Notes on a Nanobody Against a Thioesterase Family Protein

Target, a thioesterase family protein from Micromonospora humida (possibly one domain of it): MAASGAASDPAGAAGAGQGRRVEGERTRVVREDDCATRWGNEGLMVLSTPAMLGLMEQTCVEVLAPVLSSGEMTVGVGVTLTHAAAAGRGEPVTYRVALTVAGRDVEVDFTVVGPTGTVLGHGSHRRRIVDRAAFLRRLAPPTG

Starting design, a nanobody, numbered sequentially along the chain shown: EVQLVESGGGLVQAGGSLRLSCVASGITDPDRILAWYRQPPGNERDWVATIAEGLTAYADSVKGRFTVSRDNAKNTLYLQMNSLEPEDTATYYCWDYRGNIWGQGTLVTVSS

Modelled complex:
Amino acid sequence: MAASGAASDPAGAAGAGQGRRVEGERTRVVREDDCATRWGNEGLMVLSTPAMLGLMEQTCVEVLAPVLSSGEMTVGVGVTLTHAAAAGRGEPVTYRVALTVAGRDVEVDFTVVGPTGTVLGHGSHRRRIVDRAAFLRRLAPPTG
Amino acid sequence: EVQLVESGGGLVQAGGSLRLSCVASGITDPDRILAWYRQPPGNERDWVATIAEGLTAYADSVKGRFTVSRDNAKNTLYLQMNSLEPEDTATYYCWDYRGNIWGQGTLVTVSS
Repeated sequence: MAASGAASDPAGAAGAGQGRRVEGERTRVVREDDCATRWGNEGLMVLSTPAMLGLMEQTCVEVLAPVLSSGEMTVGVGVTLTHAAAAGRGEPVTYRVALTVAGRDVEVDFTVVGPTGTVLGHGSHRRRIVDRAAFLRRLAPPTG
Repeated sequence: EVQLVESGGGLVQAGGSLRLSCVASGITDPDRILAWYRQPPGNERDWVATIAEGLTAYADSVKGRFTVSRDNAKNTLYLQMNSLEPEDTATYYCWDYRGNIWGQGTLVTVSS
């Protein structure tokens, strides 16, 4: 049962902890900085595996932002990826994510597709909802 | 200063369509995350859809029926609502994630 009138913040209302399905996508043109040449494959101007993962993760973060409570964020805890096909610099690539939020856990199924629908990659990803202030406090050096 | 003003709400029969607008003054950044929420009578606000540069996302209950879009030249966010159902009756709000700024809302009533 959601608390009536408890939150003036929409993220607070959305963070009731019930199983919730969210689907989203991002389309982005492959940039030189996304290409394999950045990670040591000189001259290879195709979307790199690390950039594919990073852009998928960014998509998840941005899709989740409005559905989290005030003061919450997510951190990545696991990923699998099959990188199945190439996309060249200048091609639009779409990162599709389907998220299930259950309690503090977020399970993600993702597919990365090219402009003609070719599957460039697919996999799963897990994220955990954490309190931002508490998480950052654990990273700070202990005070003596 | 970011200000958000919604319009386009009204009474519509089930199966009908409406397009909501949200003028987002002061937003110049195409990366800005903007969202639509709705508050059904007697219930909490519930997330509907999100848009940023290249990015859209939808709640499962509206996917396939609602489309969010943005006209950066007009600083305006849209929500196209098709195949409306009585359960879509709510006050609809737009929201700026970074500033945590809400509009005043626009009422949509879907009659059976």

Every structure and every effect on binding described here was computed from models, not measured, and should be read as a prediction.

The first mutant carried p.Arg98Lys, a change in CDR3, the third of the binder's variable loops. Arg98 had no lasting contact with the target. According to the prediction, the change made the binder no better or worse at holding the target, and the reference stayed as it was. Lys98 had no lasting contact either. One positive side chain had replaced another away from the target, which probably explains the small effect.

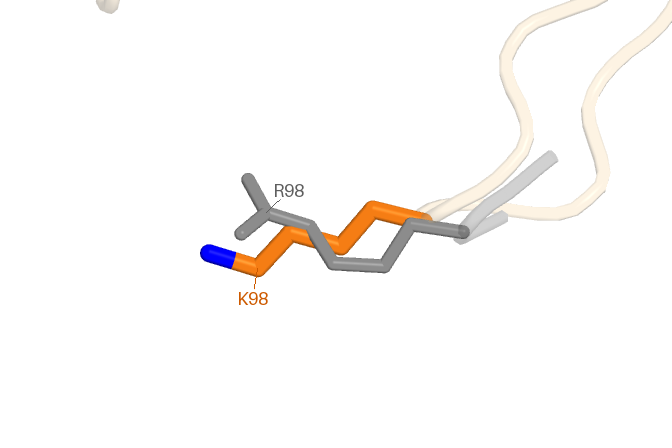
Close-up of p.Arg98Lys, old side chain gray and new one orange, with no target residue near enough to be drawn. Dashes in these pictures mark polar contacts in a single prediction; the text goes by what most predictions agree on, which may be fewer bonds.

The second mutant combined p.Ala35Leu/p.Glu53Tyr/p.Asn100Tyr, one change in each variable loop. In the reference, Ala35 grazed the target's Pro66, the backbone of Glu53 hydrogen-bonded to the target's Arg26, and Asn100 lightly touched the target's Asp9. Edited this way, the binder was predicted to bind the target much less strongly, and the changes were dropped. The model could not place the mutant reliably, so its new contacts are unknown. All three side chains grew, and crowding is a possible cause, but the trio cannot show which change did the harm.

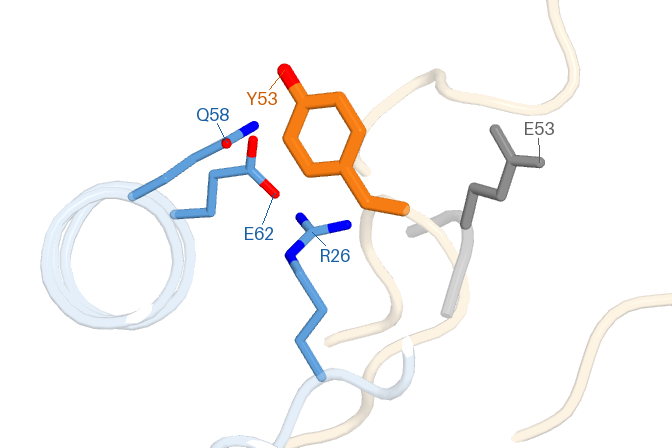
Close-up of p.Glu53Tyr, laid onto the earlier design's pose, with target residues Arg26, Gln58 and Glu62.

Next came p.Gly54Ser/p.Leu55Pro, two neighbors in CDR2. Gly54 shared a backbone-to-backbone hydrogen bond with the target's Thr27, while Leu55 packed against the target's Arg26, Thr59 and Val63. Carrying both changes, the binder was predicted to form a much weaker interaction with the target than the reference did, and the reference was retained. Again no reliable placement emerged. Proline is smaller than leucine and may have filled this contact less well, though the serine could also have contributed.

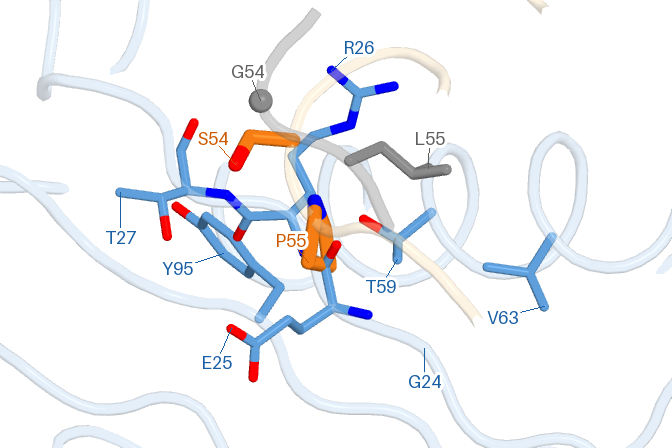
Close-up of p.Gly54Ser/p.Leu55Pro, laid onto the earlier design's pose, with target residues including Arg26, Thr27, Thr59 and Val63.

The p.Trp95Ile mutant altered CDR3, where Trp95 packed on the target's Pro66. Its predicted grip on the target neither tightened nor loosened, so the change was not carried forward. Ile95 lost the lasting contact, but the binder's Tyr97 now packed on Pro66 and its side chain hydrogen-bonded to the backbone of the target's Ala65. These gains may have offset the loss of the large aromatic ring.

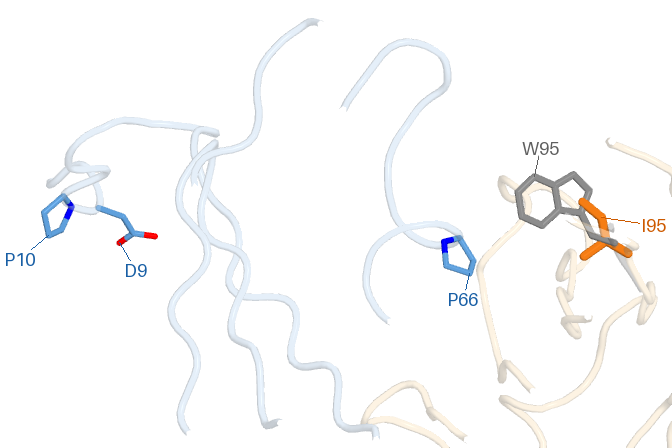
Close-up of p.Trp95Ile, with target residues Asp9, Pro10 and Pro66.

The p.Ala57Asn mutant returned to CDR2, where Ala57 packed on the target's Val63. For binding to the target, the change was predicted to be strongly detrimental, and it was rejected. The model offered no dependable position for Asn57. Asparagine is larger and more polar than alanine, so it was probably a poor match for the nonpolar valine.

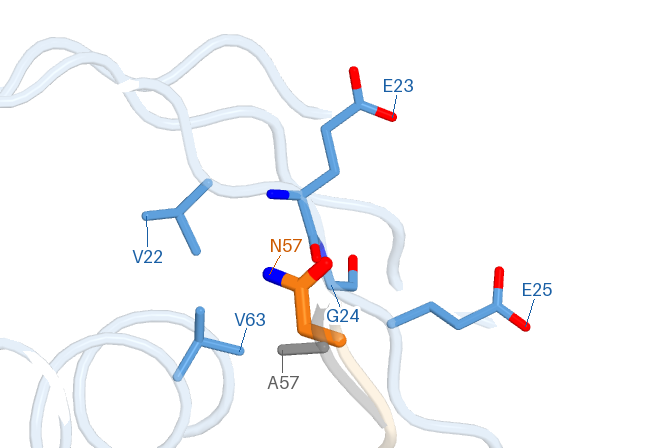
Close-up of p.Ala57Asn, laid onto the earlier design's pose, with target residues including Glu23, Glu25 and Val63.

In CDR1, p.Ile33Leu replaced a residue that packed on the target's Glu62. According to the prediction, this change made the binder better at holding the target, and the mutant became the new reference. Leu33 still packed on Glu62, but the whole pose shifted. The binder's Glu44 gained packing on the target's Ala13 and its Trp47 on Pro66, while Leu55 lost its packing on Val63. Isoleucine and leucine are equally nonpolar and similar in size, so the difference probably lay in their shape.

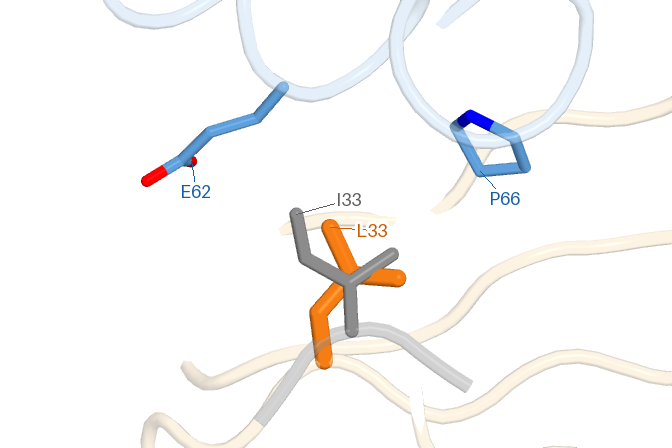
Close-up of p.Ile33Leu, with target residues Glu62 and Pro66.

The next mutant joined p.Glu53Asp/p.Tyr97Lys. Glu53, in CDR2, made its backbone hydrogen bond to Arg26, and Tyr97, in CDR3, packed on Ala65. Edited this way, the binder was predicted to bind the target just as strongly, and the new reference was left unchanged. Asp53 made only slight contact with Arg26, and Lys97 still packed on Ala65. Elsewhere, the binder's Tyr37 lost packing on the target's Pro10, and Glu44 lost it on Ala13. Lysine's long carbon chain may have let it stand in for tyrosine, but the pair does not isolate either effect.

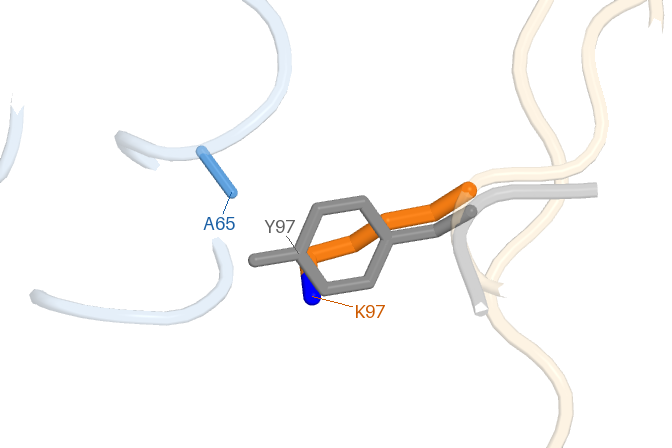
Close-up of p.Tyr97Lys, with target residue Ala65.

The mutant p.Leu34Met/p.Glu53Asp/p.Gly99Thr again altered Glu53, whose backbone held Arg26. Leu34 in CDR1 and Gly99 in CDR3 had no lasting contact with the target. Carrying these three changes, the binder was predicted to form a stronger interaction with the target than the reference did, and all three were carried forward. Asp53 kept the backbone hydrogen bond, while Met34 and Thr99 still made no steady contact. Leu55 now packed on Thr59 and Val63 and gave up packing on Glu62. The contacts do not reveal which change helped.

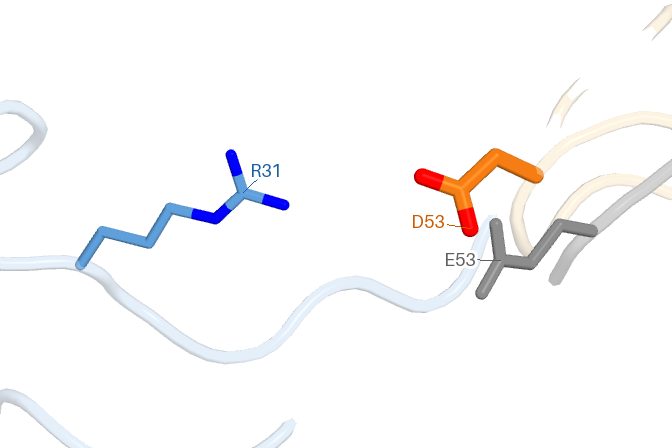
Close-up of p.Glu53Asp, with target residue Arg31.

The p.Leu55His mutant tested the CDR2 leucine that packed on Arg26, Thr59 and Val63. Its predicted grip on the target loosened greatly, and the leucine was kept. No trustworthy pose was found for His55. Histidine is more polar than leucine, which probably suited this partly nonpolar contact poorly.

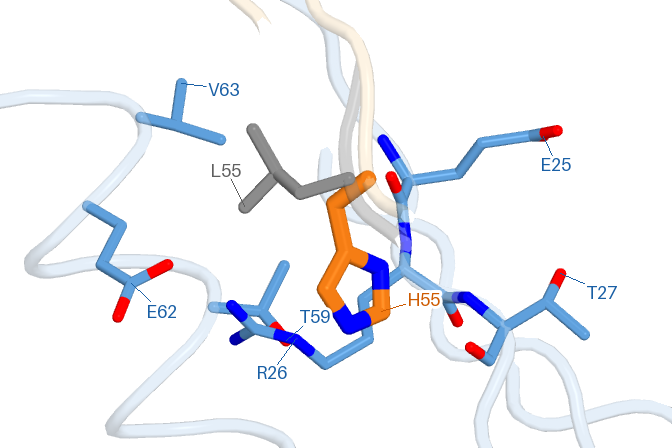
Close-up of p.Leu55His, laid onto the earlier design's pose, with target residues including Arg26, Thr59, Glu62 and Val63.

The p.Leu33Ile mutant reversed the earlier change at position 33, now with the later changes present. Leu33 was packing on Glu62. For binding to the target, the reversal was predicted to be detrimental, and it was discarded. Ile33 also packed on Glu62, but Trp47 lost its packing on Pro66. The result again suggests that side-chain shape matters here, beyond nonpolar character alone.

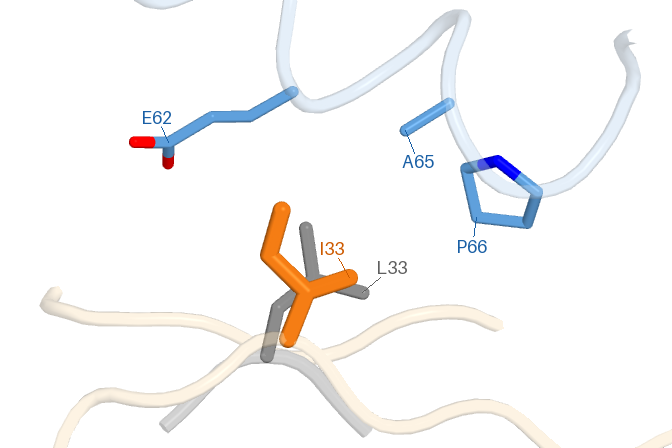
Close-up of p.Leu33Ile, with target residues Glu62, Ala65 and Pro66.

Position 33 changed again in p.Leu33Phe/p.Ala52Gly. Leu33 packed on Glu62, and Ala52, in CDR2, lightly touched the same target residue. According to the prediction, the pair made the binder much worse at holding the target, so neither change was adopted. Phe33 still packed on Glu62, Gly52 had no steady contact, and the pose shifted. The larger phenylalanine may have forced that shift, but losing the small side chain at 52 could also have mattered.

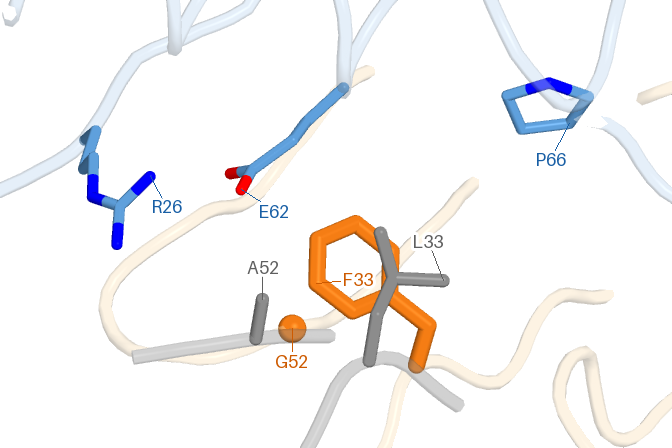
Close-up of p.Leu33Phe/p.Ala52Gly, with target residues Arg26, Glu62 and Pro66.

The p.Leu33Gly mutant removed the side chain that packed on Glu62. Edited this way, the binder was predicted to bind the target much less strongly, and the reference stood. The model could not settle on a position for the mutant. With no side chain, glycine could not supply leucine's packing, a likely reason for the loss.

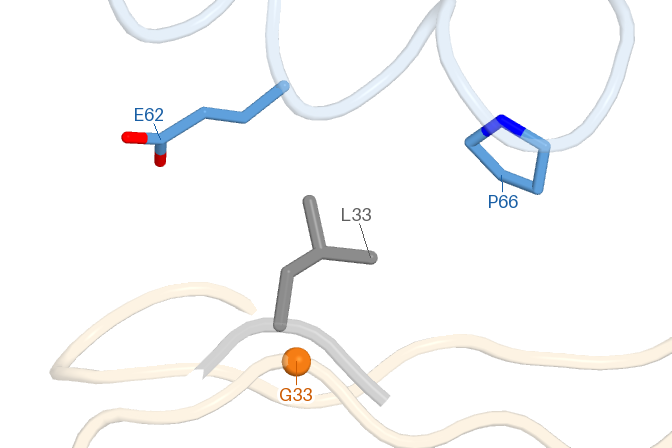
Close-up of p.Leu33Gly, with target residues Glu62 and Pro66.

Three changes came together in p.Asp53Ser/p.Trp95Phe/p.Tyr97Trp. Asp53 held Arg26 through its backbone, Trp95 packed on Pro66, and Tyr97 packed on Ala65. Carrying them, the binder was predicted to form a much weaker interaction with the target than the reference did, and none was retained. Ser53 kept the backbone hydrogen bond, but Phe95 lost steady contact. Trp97 packed on Pro10, Ala65 and Pro66 as the pose shifted. The bulkier Trp97 may have displaced the binder, though the blame cannot be assigned to one change.

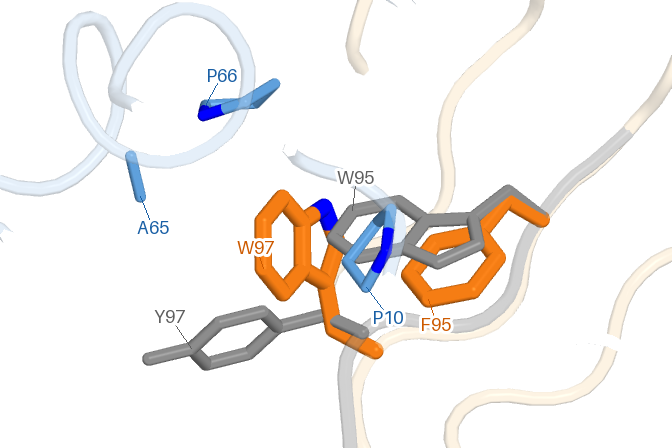
Close-up of p.Trp95Phe/p.Tyr97Trp, the old binder laid onto the new pose, with target residues Pro10, Ala65 and Pro66.

The mutant p.Asp31Asn/p.Arg32Pro altered two CDR1 residues that had no lasting contact with the target. Its predicted grip on the target tightened, and it became the reference. Neither Asn31 nor Pro32 gained a steady contact. Both changes removed a charge, but the contacts do not explain the improvement or separate the two effects.

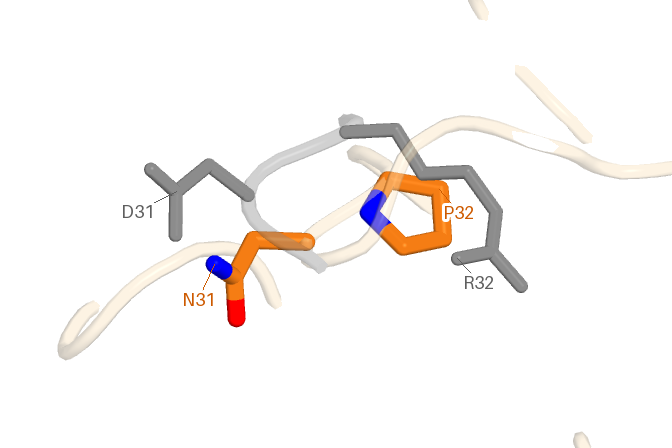
Close-up of p.Asp31Asn/p.Arg32Pro, with no target residue near enough to be drawn.

The next mutant carried p.Ala57Pro/p.Tyr58Phe/p.Asn100Asp. Ala57 packed on Val63, Tyr58 slightly touched the target's Glu23, and Asn100 had no steady contact. For binding to the target, the combination was predicted to be strongly detrimental, and it was set aside. Its pose was too uncertain to give new contacts. Proline is bulkier than alanine and may have fitted poorly beside Val63, but the other two changes cannot be cleared.

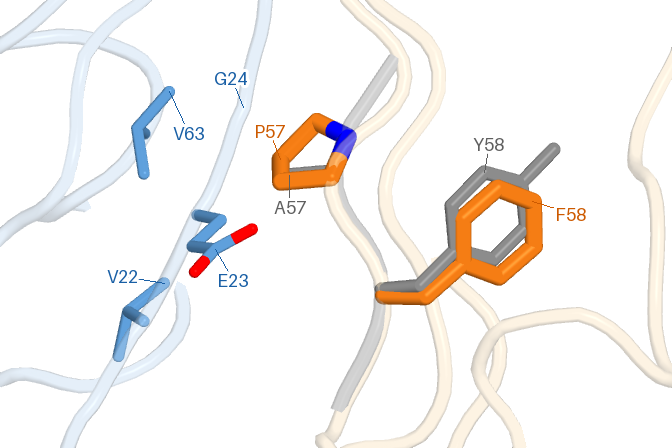
Close-up of p.Ala57Pro/p.Tyr58Phe, laid onto the earlier design's pose, with target residues Val22, Glu23, Gly24 and Val63.

The p.Leu55Phe mutant put an aromatic ring where Leu55 packed on Arg26, Thr59 and Val63. According to the prediction, this change made the binder much worse at holding the target, and it was not kept. The model again gave no reliable placement. Phenylalanine is nonpolar but larger than leucine, so the space here was probably too tight for it.

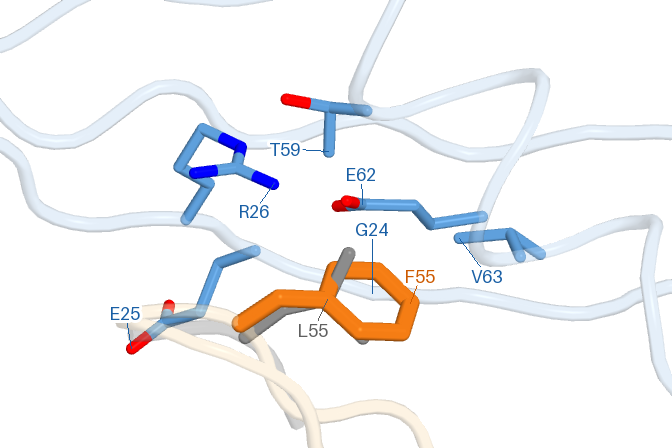
Close-up of p.Leu55Phe, with target residues including Arg26, Thr59, Glu62 and Val63.

The overall best was therefore the reference established by p.Asp31Asn/p.Arg32Pro, which also carried p.Ile33Leu, p.Leu34Met, p.Glu53Asp and p.Gly99Thr. It was predicted to bind much more strongly than the starting design.

Final design: EVQLVESGGGLVQAGGSLRLSCVASGITDPNPLMAWYRQPPGNERDWVATIADGLTAYADSVKGRFTVSRDNAKNTLYLQMNSLEPEDTATYYCWDYRTNIWGQGTLVTVSS

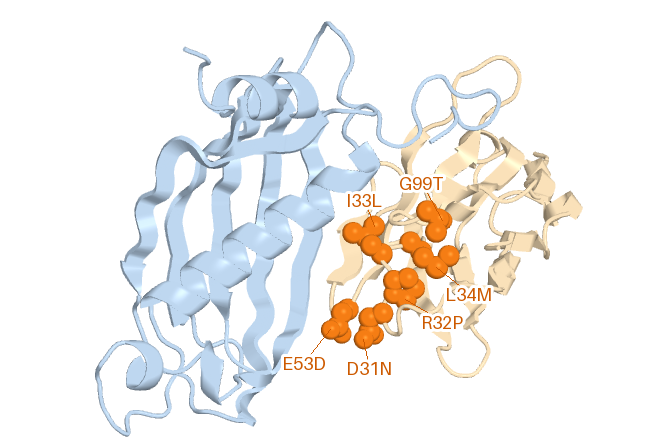
The whole final complex, target pale blue and binder pale orange, with side chains that differ from the start as orange spheres.

For this target, the predictions favor a nonpolar CDR1 and CDR2 surface of closely matched size. Position 33 favors leucine against Glu62: isoleucine was weaker and glycine much weaker, while phenylalanine failed alongside a second change. Position 55 favors leucine against Arg26, Thr59 and Val63. Histidine and phenylalanine each failed there alone, and proline failed in a pair. Position 57 favors small, nonpolar alanine beside Val63; asparagine failed alone, and proline failed in a group.

Aspartate at position 53 is a reasonable choice, with its backbone bonded to Arg26, but its own contribution was never isolated. In CDR3, Trp95 and Tyr97 pack on the patch formed by Pro10, Ala65 and Pro66. Isoleucine at 95 was tolerated in the starting design, as was lysine at 97 alongside p.Glu53Asp, so neither aromatic residue looks strictly essential. Adding more bulk at 97 remains suspect.

Other modelled contacts are worth preserving, though they were not tested individually: the backbone hydrogen bonds from Gly54 to Thr27 and from Thr56 to Glu25, the hydrogen bond from Tyr37's side chain to the backbone of Pro66, and the salt bridges from Lys63 to Glu23 and from Asp46 to Arg20. The predictions advise against bulky or polar replacements at the tightly packed CDR2 positions. They also suggest that residues without target contact, such as 31 and 32, can still matter for reasons the contacts do not show.